The target is a GST N-terminal domain-containing protein.

Target sequence: MFVKALRVGLGQLIIFIDFITRPRKQQRPVAAQTQVEQAAKGLTLYQFHACPFCVKTRRTLRRLNVPVALRDAKNNEQDRQTLLEQGGKIKVPCLRIEENGQTTWMYESKVIIEYLDKRFAAA

Starting binder: GYYYYLLILVVVRYVYYVKKIIDNDDDEFMEELREALGIDDDDENEEAEEKVFYYLFYRAFVDAVRLLA

Co-folded model of the target and the binder:
């Protein structure tokens, strides 16, 4: 009982810290931001809400101002099964990339953040 | 009392370590975390998420005890 409450409280504190220290969004000309938003339609992030590595990844998306769809792989059974069956393992964060008729499942927050920075930081 | 100050310091240090992760600016701490938890990469299943929470709490608690000594 107390161990579960501690678990939940520690996770909620991470979410609270993230909320009050949110990074500022990158600003782009309207035409460039429209292109980013179109590119983002092919991107989906499978994540746990309170996982620090997922929080880190979501903070990068906010900073880069890339509106990527989020899926809850912890509590949504369908999203969790999709991640397992199509991605190969229930580990988060995982970025699903759908481009040019191909789907890539990218794991590891470090790899995902490097990809997002390379693709969107200069956009 | 002592326990009141201990609680405050634990929270302060927990925030400190959480910020090290979510700001993505301390590669040395990230390597420590991987080594301590036996994880090979920066992704987590549900059980590994819990281990991260407790490791950060543990580090915060140790710091708080040392600061009150």
């Amino acid at each position: 009982m107390f161990v579960k409450a501690l678990r939940v409280g520690l996770g909620q504190l991470i979410i609270f810290i993230d909320f009050i220290t949110r990074p500022r969004k990158q600003q782009r000309p309207v035409a460039a931001q429209t292109q980013v938003e179109q590119a983002a339609k092919g991107l989906t992030l499978y994540q746990f809400h309170a996982c620090p590595f997922c929080v880190k990844t979501r903070r990068t998306l906010r900073r880069l101002n890339v509106p990527v769809a989020l899926r809850d792989a912890k509590n949504n059974e369908q999203d969790r099964q999709t991640l397992l069956e199509q991605g190969g393992k229930i580990k988060v964060p995982c970025l699903r990339i759908e481009e040019n008729g191909q789907t890539t499942w990218m794991y590891e927050s470090k790899v995902i953040i490097e990809y997002l920075d390379k693709r969107f930081a200069a956009a | 009392g002592y326990y009141y100050y201990l609680l405050i310091l634990v929270v302060v240090r927990y925030v400190y370590y959480v910020k090290k992760i979510i700001d993505n600016d301390d590669d040395e701490f990230m390597e420590e975390l991987r080594e301590a938890l036996g994880i090979d990469d920066d992704d987590e299943n549900e059980e590994a998420e819990e281990k991260v929470f407790y490791y950060l709490f543990y580090r915060a608690f140790v710091d708080a005890v040392r600061l009150l000594a």

All structures and changes in binding described here are computed predictions, and none has been confirmed by measurement.

## D42W/Y54V

The predicted effect of D42W/Y54V on binding is strongly unfavorable. In the binder's loop, D42 touches target F53 and S109, with a backbone hydrogen bond to S109; tryptophan keeps only F53. On the binder's third helix, Y54 reaches target V3, L6, R7 and L10, while the shorter valine makes no steady contact. Either loss could matter, and the starting design remains the template for further edits.

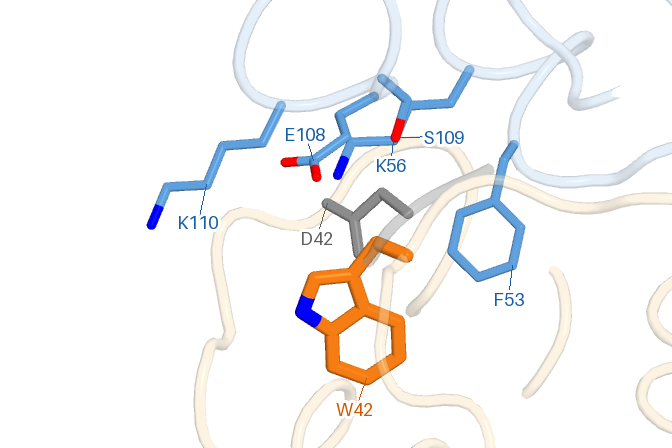
D42W near target F53 and S109, with the old side chain gray, the new one orange and target residues blue. These views use one predicted model apiece and draw its polar contacts as dashes; the text counts only contacts that most of the models share.

## L33M/D43Q

With L33M/D43Q in place, the binder is predicted to outbind the template. Methionine, on the second helix, keeps leucine's contact with target F53. In the loop, Q43 stays against target K91 and E108 but trades V92 for Y107. Removing a negative charge beside E108 plausibly helps, though neither replacement is tested alone. This variant becomes the template.

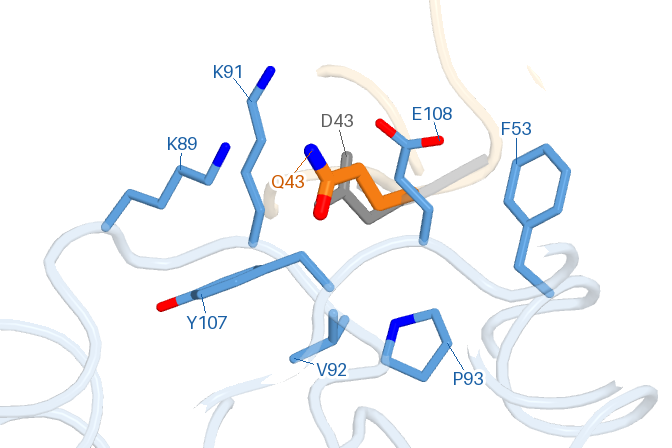
D43Q among target K91, V92, Y107 and E108.

## N24A

Computationally, the N24A variant binds less well than the template. N24, just past the binder's first helix, hydrogen-bonds to target K56. Alanine has no polar side chain and only grazes that lysine. Binder D42 also loses its backbone bonds to target S109, so the cost may extend beyond one position.

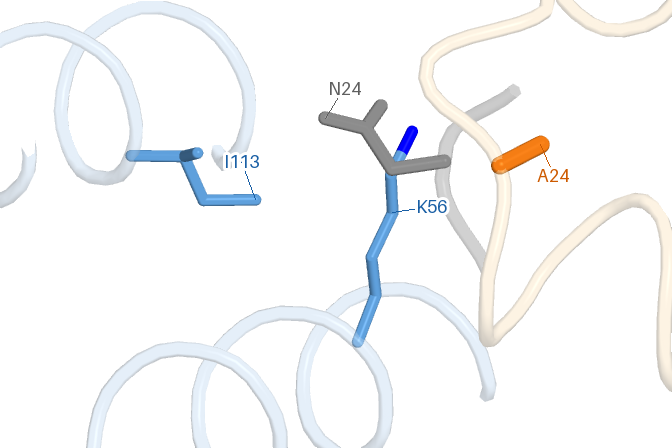
N24A beside target K56 and I113.

## E44W

E44W seems to hurt predicted binding. Binder loop residue E44 lies against target C51 and F53 and shares a backbone hydrogen bond with V92. Tryptophan keeps that bond and F53 but loses C51, and binder D42 again lets go of its backbone bonds to target S109. The large ring may unsettle the loop.

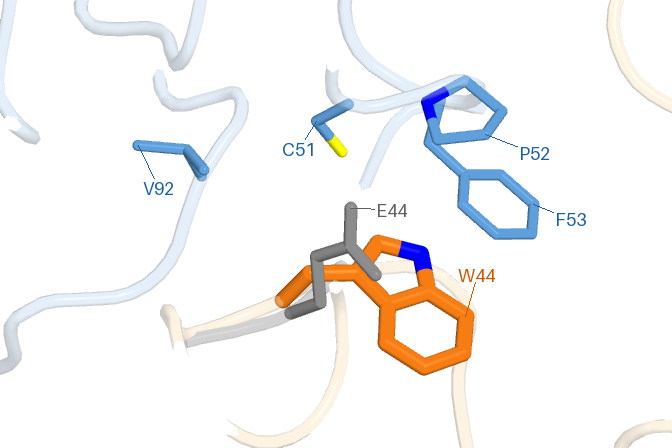
E44W near target C51, F53 and V92.

## V18K/Q43D

The modelled binding of V18K/Q43D is judged far worse than the template's. V18, on the first helix, normally meets target I14 and I17, a greasy surface poorly suited to lysine. Q43D restores the negative charge near target E108. The variant cannot be placed reliably on the target, so these explanations remain guesses.

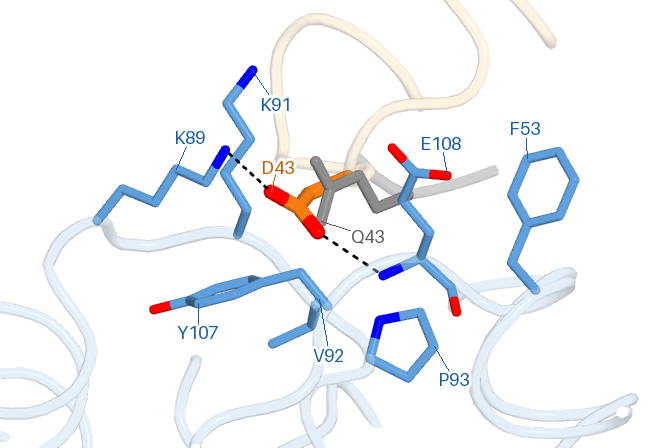
Q43D with target K91, Y107 and E108.

## N24V/E44R

N24V/E44R is predicted to be unfavorable for binding. Valine gives up N24's hydrogen bond to target K56, as alanine did. Arginine loses E44's hold on target C51, F53 and V92 and merely brushes I90. Neighboring binder N45 picks up bonds to target I90 and V92, suggesting a shifted loop.

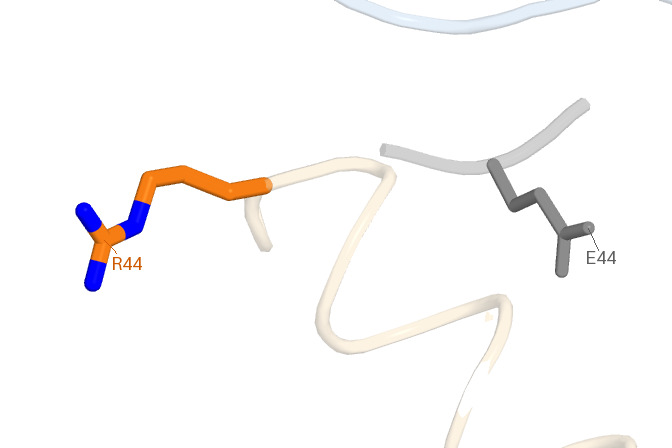
E44R, with the old binder laid onto the new pose and no target residue close enough to draw.

## E44V

With E44V, the binder appears to outbind the template in the model. Valine preserves the contacts with target C51 and F53 and the backbone bond to V92. A compact, nonpolar side chain probably suits this hydrophobic spot better than a charged one, which is costly to pull out of water. E44V joins the template.

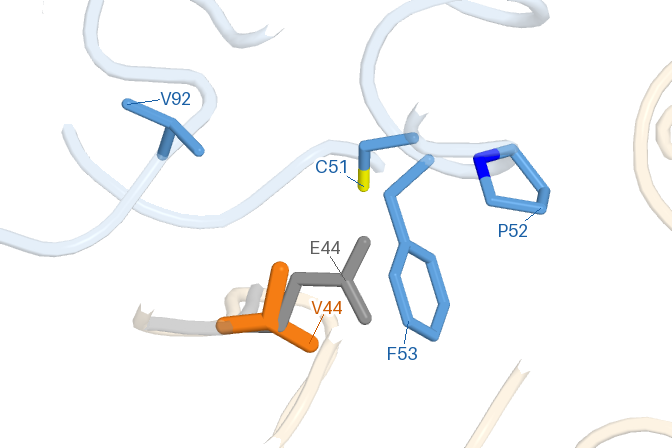
E44V against target C51, F53 and V92.

## I22Q/E49I

Computed binding for I22Q/E49I falls far below the template's. On the first helix, glutamine loses I22's contact with target P52 and its backbone bond to R59, although it gains a bond to the I14 backbone. On the third helix, isoleucine gives up E49's contact with target F48, hydrogen bond to C51 and salt bridge with K74. The two effects cannot be separated here.

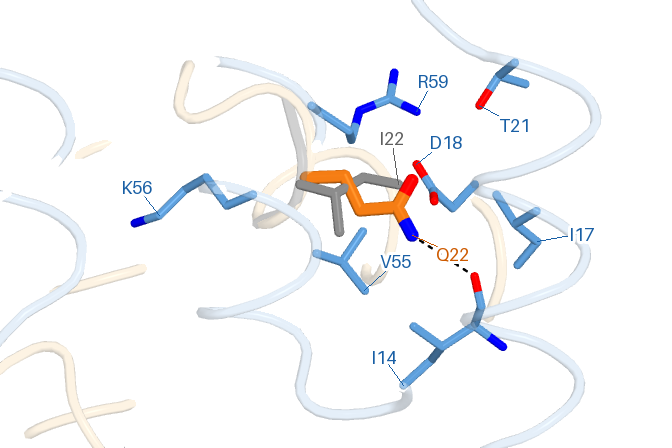
I22Q among target I14, D18, V55 and R59.

## F53Y

F53Y seems to do little to predicted binding. The binder's own F53, on the third helix, nestles against target L10, G11, I14 and A50. Tyrosine keeps these, reaches R7 and hydrogen-bonds to the A50 backbone. The new bond may only repay the cost of burying a hydroxyl, and the template keeps phenylalanine.

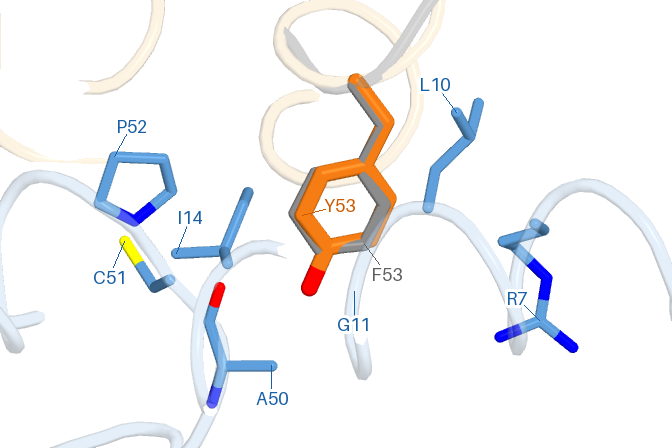
F53Y near target R7, L10, I14 and A50.

## V44D

The V44D variant is judged far worse in predicted binding. Aspartate retains the backbone bond to target V92 but loses valine's contacts with C51 and F53. Binder N24 also loses its bond to target K56. Since aspartate is close to valine in size, the result suggests that this position needs nonpolar character as well as compactness.

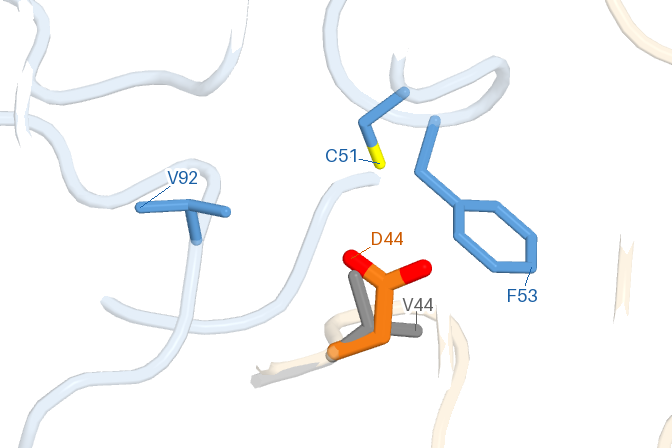
V44D beside target C51, F53 and V92.

## E46Q/E49V

E46Q/E49V has no clear effect on computed binding, and the template stays. On the third helix, Q46 touches target F48 and K74 just as glutamate did. V49 remains against target F48 and C51 but forfeits the hydrogen bond and the K74 salt bridge. Those polar links appear dispensable, which hints that I22Q drove the earlier I22Q/E49I loss.

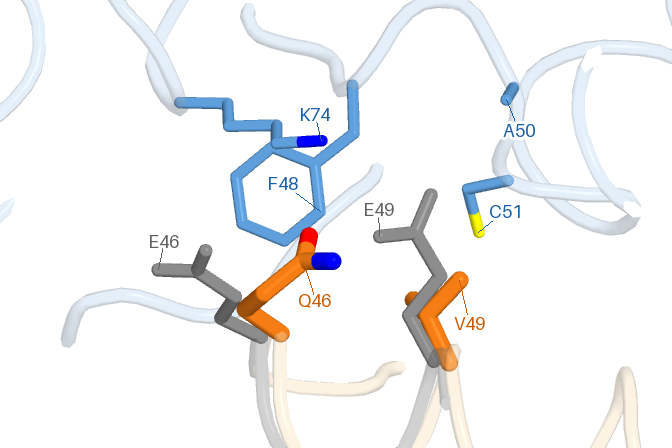
E49V and E46Q near target F48, C51 and K74.

## I21V/N45D

With I21V/N45D in place, the binder is expected to match the template, which is retained. Valine, on the first helix, still reaches target P52 despite being shorter. Loop position 45 only skims target F48, I90 and K91 with either side chain, so it probably has little to gain or lose.

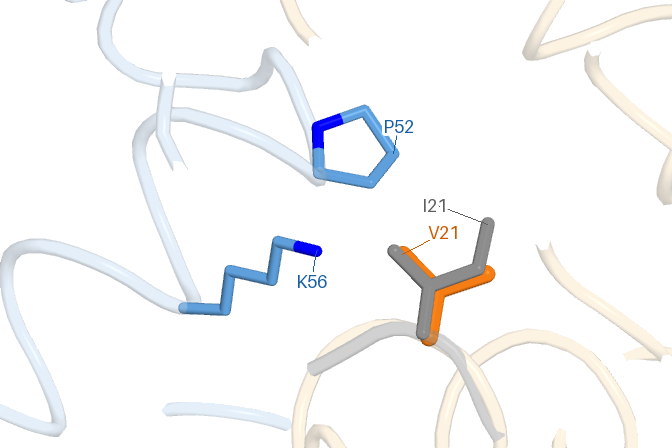
I21V near target P52 and K56.

## D42E/Y54F

Computationally, D42E/Y54F binds more favorably than the template. The longer E42 keeps aspartate's salt bridge with target K56 and bonds to S109, adds a hydrogen bond to the K110 backbone and no longer touches the like-charged E108. F54 gives up tyrosine's bond to the target V3 backbone but lies against V3 and L6 as well as R7 and L10. Either replacement could supply the gain, and both enter the template.

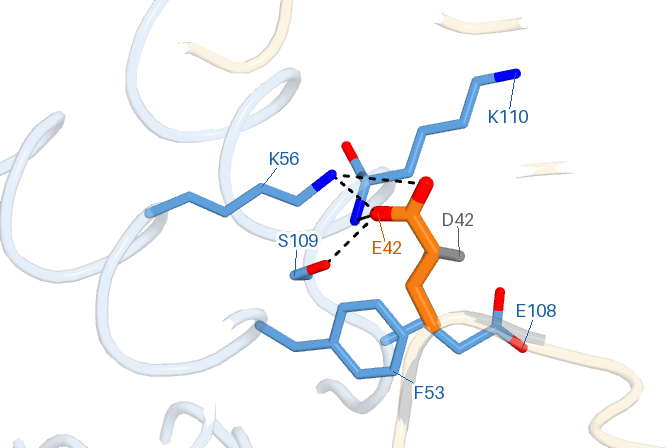
D42E among target K56, E108, S109 and K110.

## I21V

On its own, I21V seems to leave predicted binding unchanged. Both side chains touch target P52 and F53, so isoleucine's extra carbon apparently adds little. The template keeps I21.

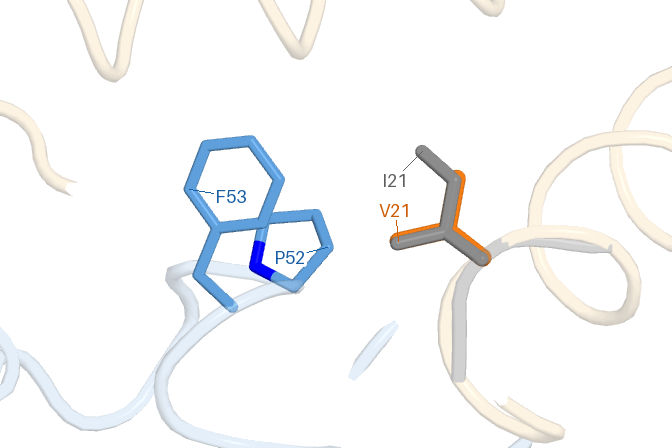
I21V against target P52 and F53.

## V44W/F54W

The modelled binding of V44W/F54W is judged much worse. W44 adds contacts with target P52 and V92, but nearby binder E42 no longer rests against target S109 and K110. W54 keeps target V3 and L6 while losing R7 and L10. Tryptophan may be too bulky at either site, consistent with the earlier E44W result.

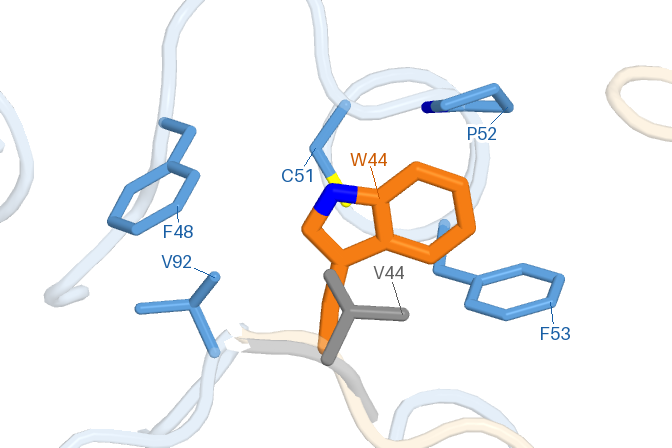
V44W among target C51, P52, F53 and V92.

## I22P/N45D

I22P/N45D is strongly unfavorable for predicted binding. Binder I22 touches target D18, P52, V55 and R59, with a backbone bond to R59; proline, which tends to disrupt helices, touches only K56. Position 45 stays peripheral. Because N45D was tolerated alongside I21V, proline is the likelier cause.

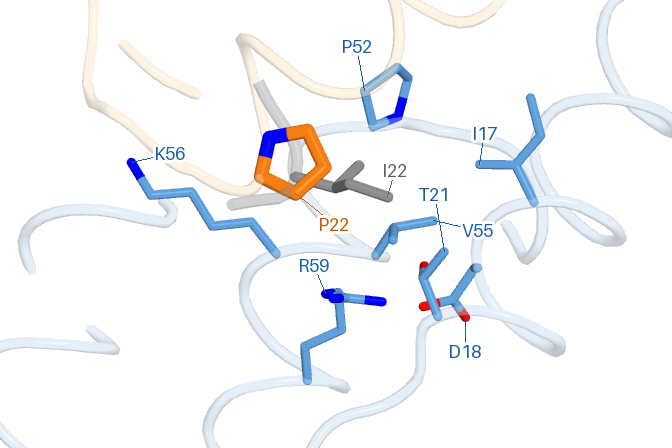
I22P near target D18, P52, V55, K56 and R59.

## D41A/N45V

With D41A/N45V, the binder appears to match the template computationally. In the loop, alanine removes a like charge beside target E108 while keeping the contact, and V45 settles against target K91. Binder Q43, however, loses target Y107. The changes may be small or may cancel, and neither replacement is kept.

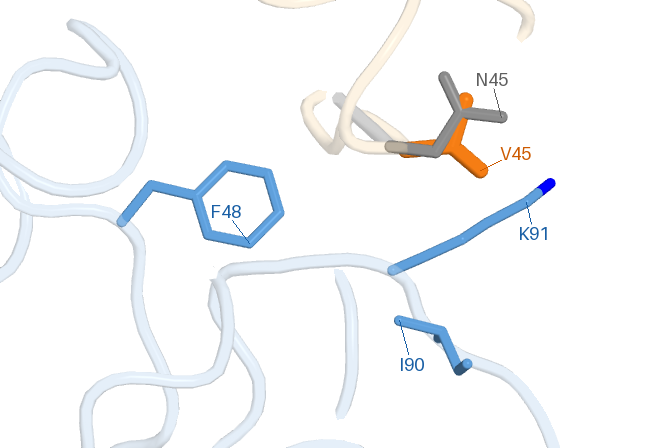
N45V near target F48, I90 and K91.

## The resulting design

The best design carries L33M/D42E/D43Q/E44V/Y54F. It is predicted to bind far better than the starting binder, with a confidently modelled interface.

Final binder: GYYYYLLILVVVRYVYYVKKIIDNDDDEFMEEMREALGIDDEQVNEEAEEKVFFYLFYRAFVDAVRLLA

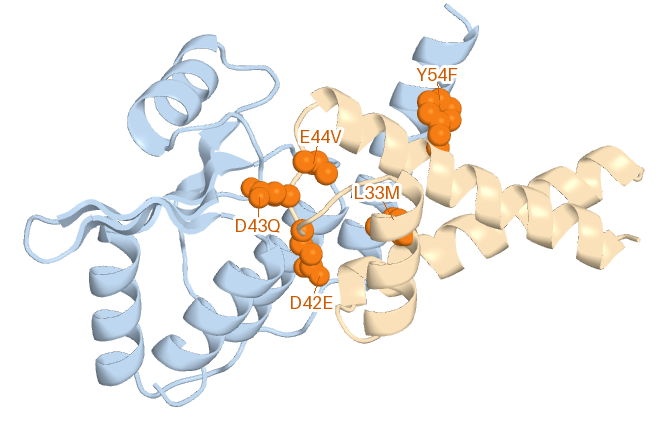
The final complex, with the target pale blue, the binder pale orange and side chains that differ from the start as orange spheres.

## What this target wants

The predictions favor hydrophobic coverage of the target's N-terminal helix. Binder Y14, V15 and V18 cover the stretch from target L10 to I17, joined by aromatic rings at binder positions 53, 54 and 57. Phenylalanine or tyrosine serves at 53. Phenylalanine suits 54, whereas valine and tryptophan there appear only in much poorer variants.

Around target C51, P52 and F53, the models favor moderately sized nonpolar side chains: isoleucine or valine at binder position 21, isoleucine at 22 and valine at 44. Position 44 gives the clearest lesson, since valine alone improves predicted binding while tryptophan or aspartate alone weakens it.

Polar partners are favored along the edge, with binder N24 and E42 engaging target K56, E42 bonding to S109 and K110, and neutral Q43 beside E108. Binder positions 41, 45, 46 and 49 look more forgiving. The predictions argue against charge or bulk at 44 and against stripping the polar side chain from 24. Less certainly, they also discourage lysine at 18, glutamine or proline at 22, and tryptophan at 42.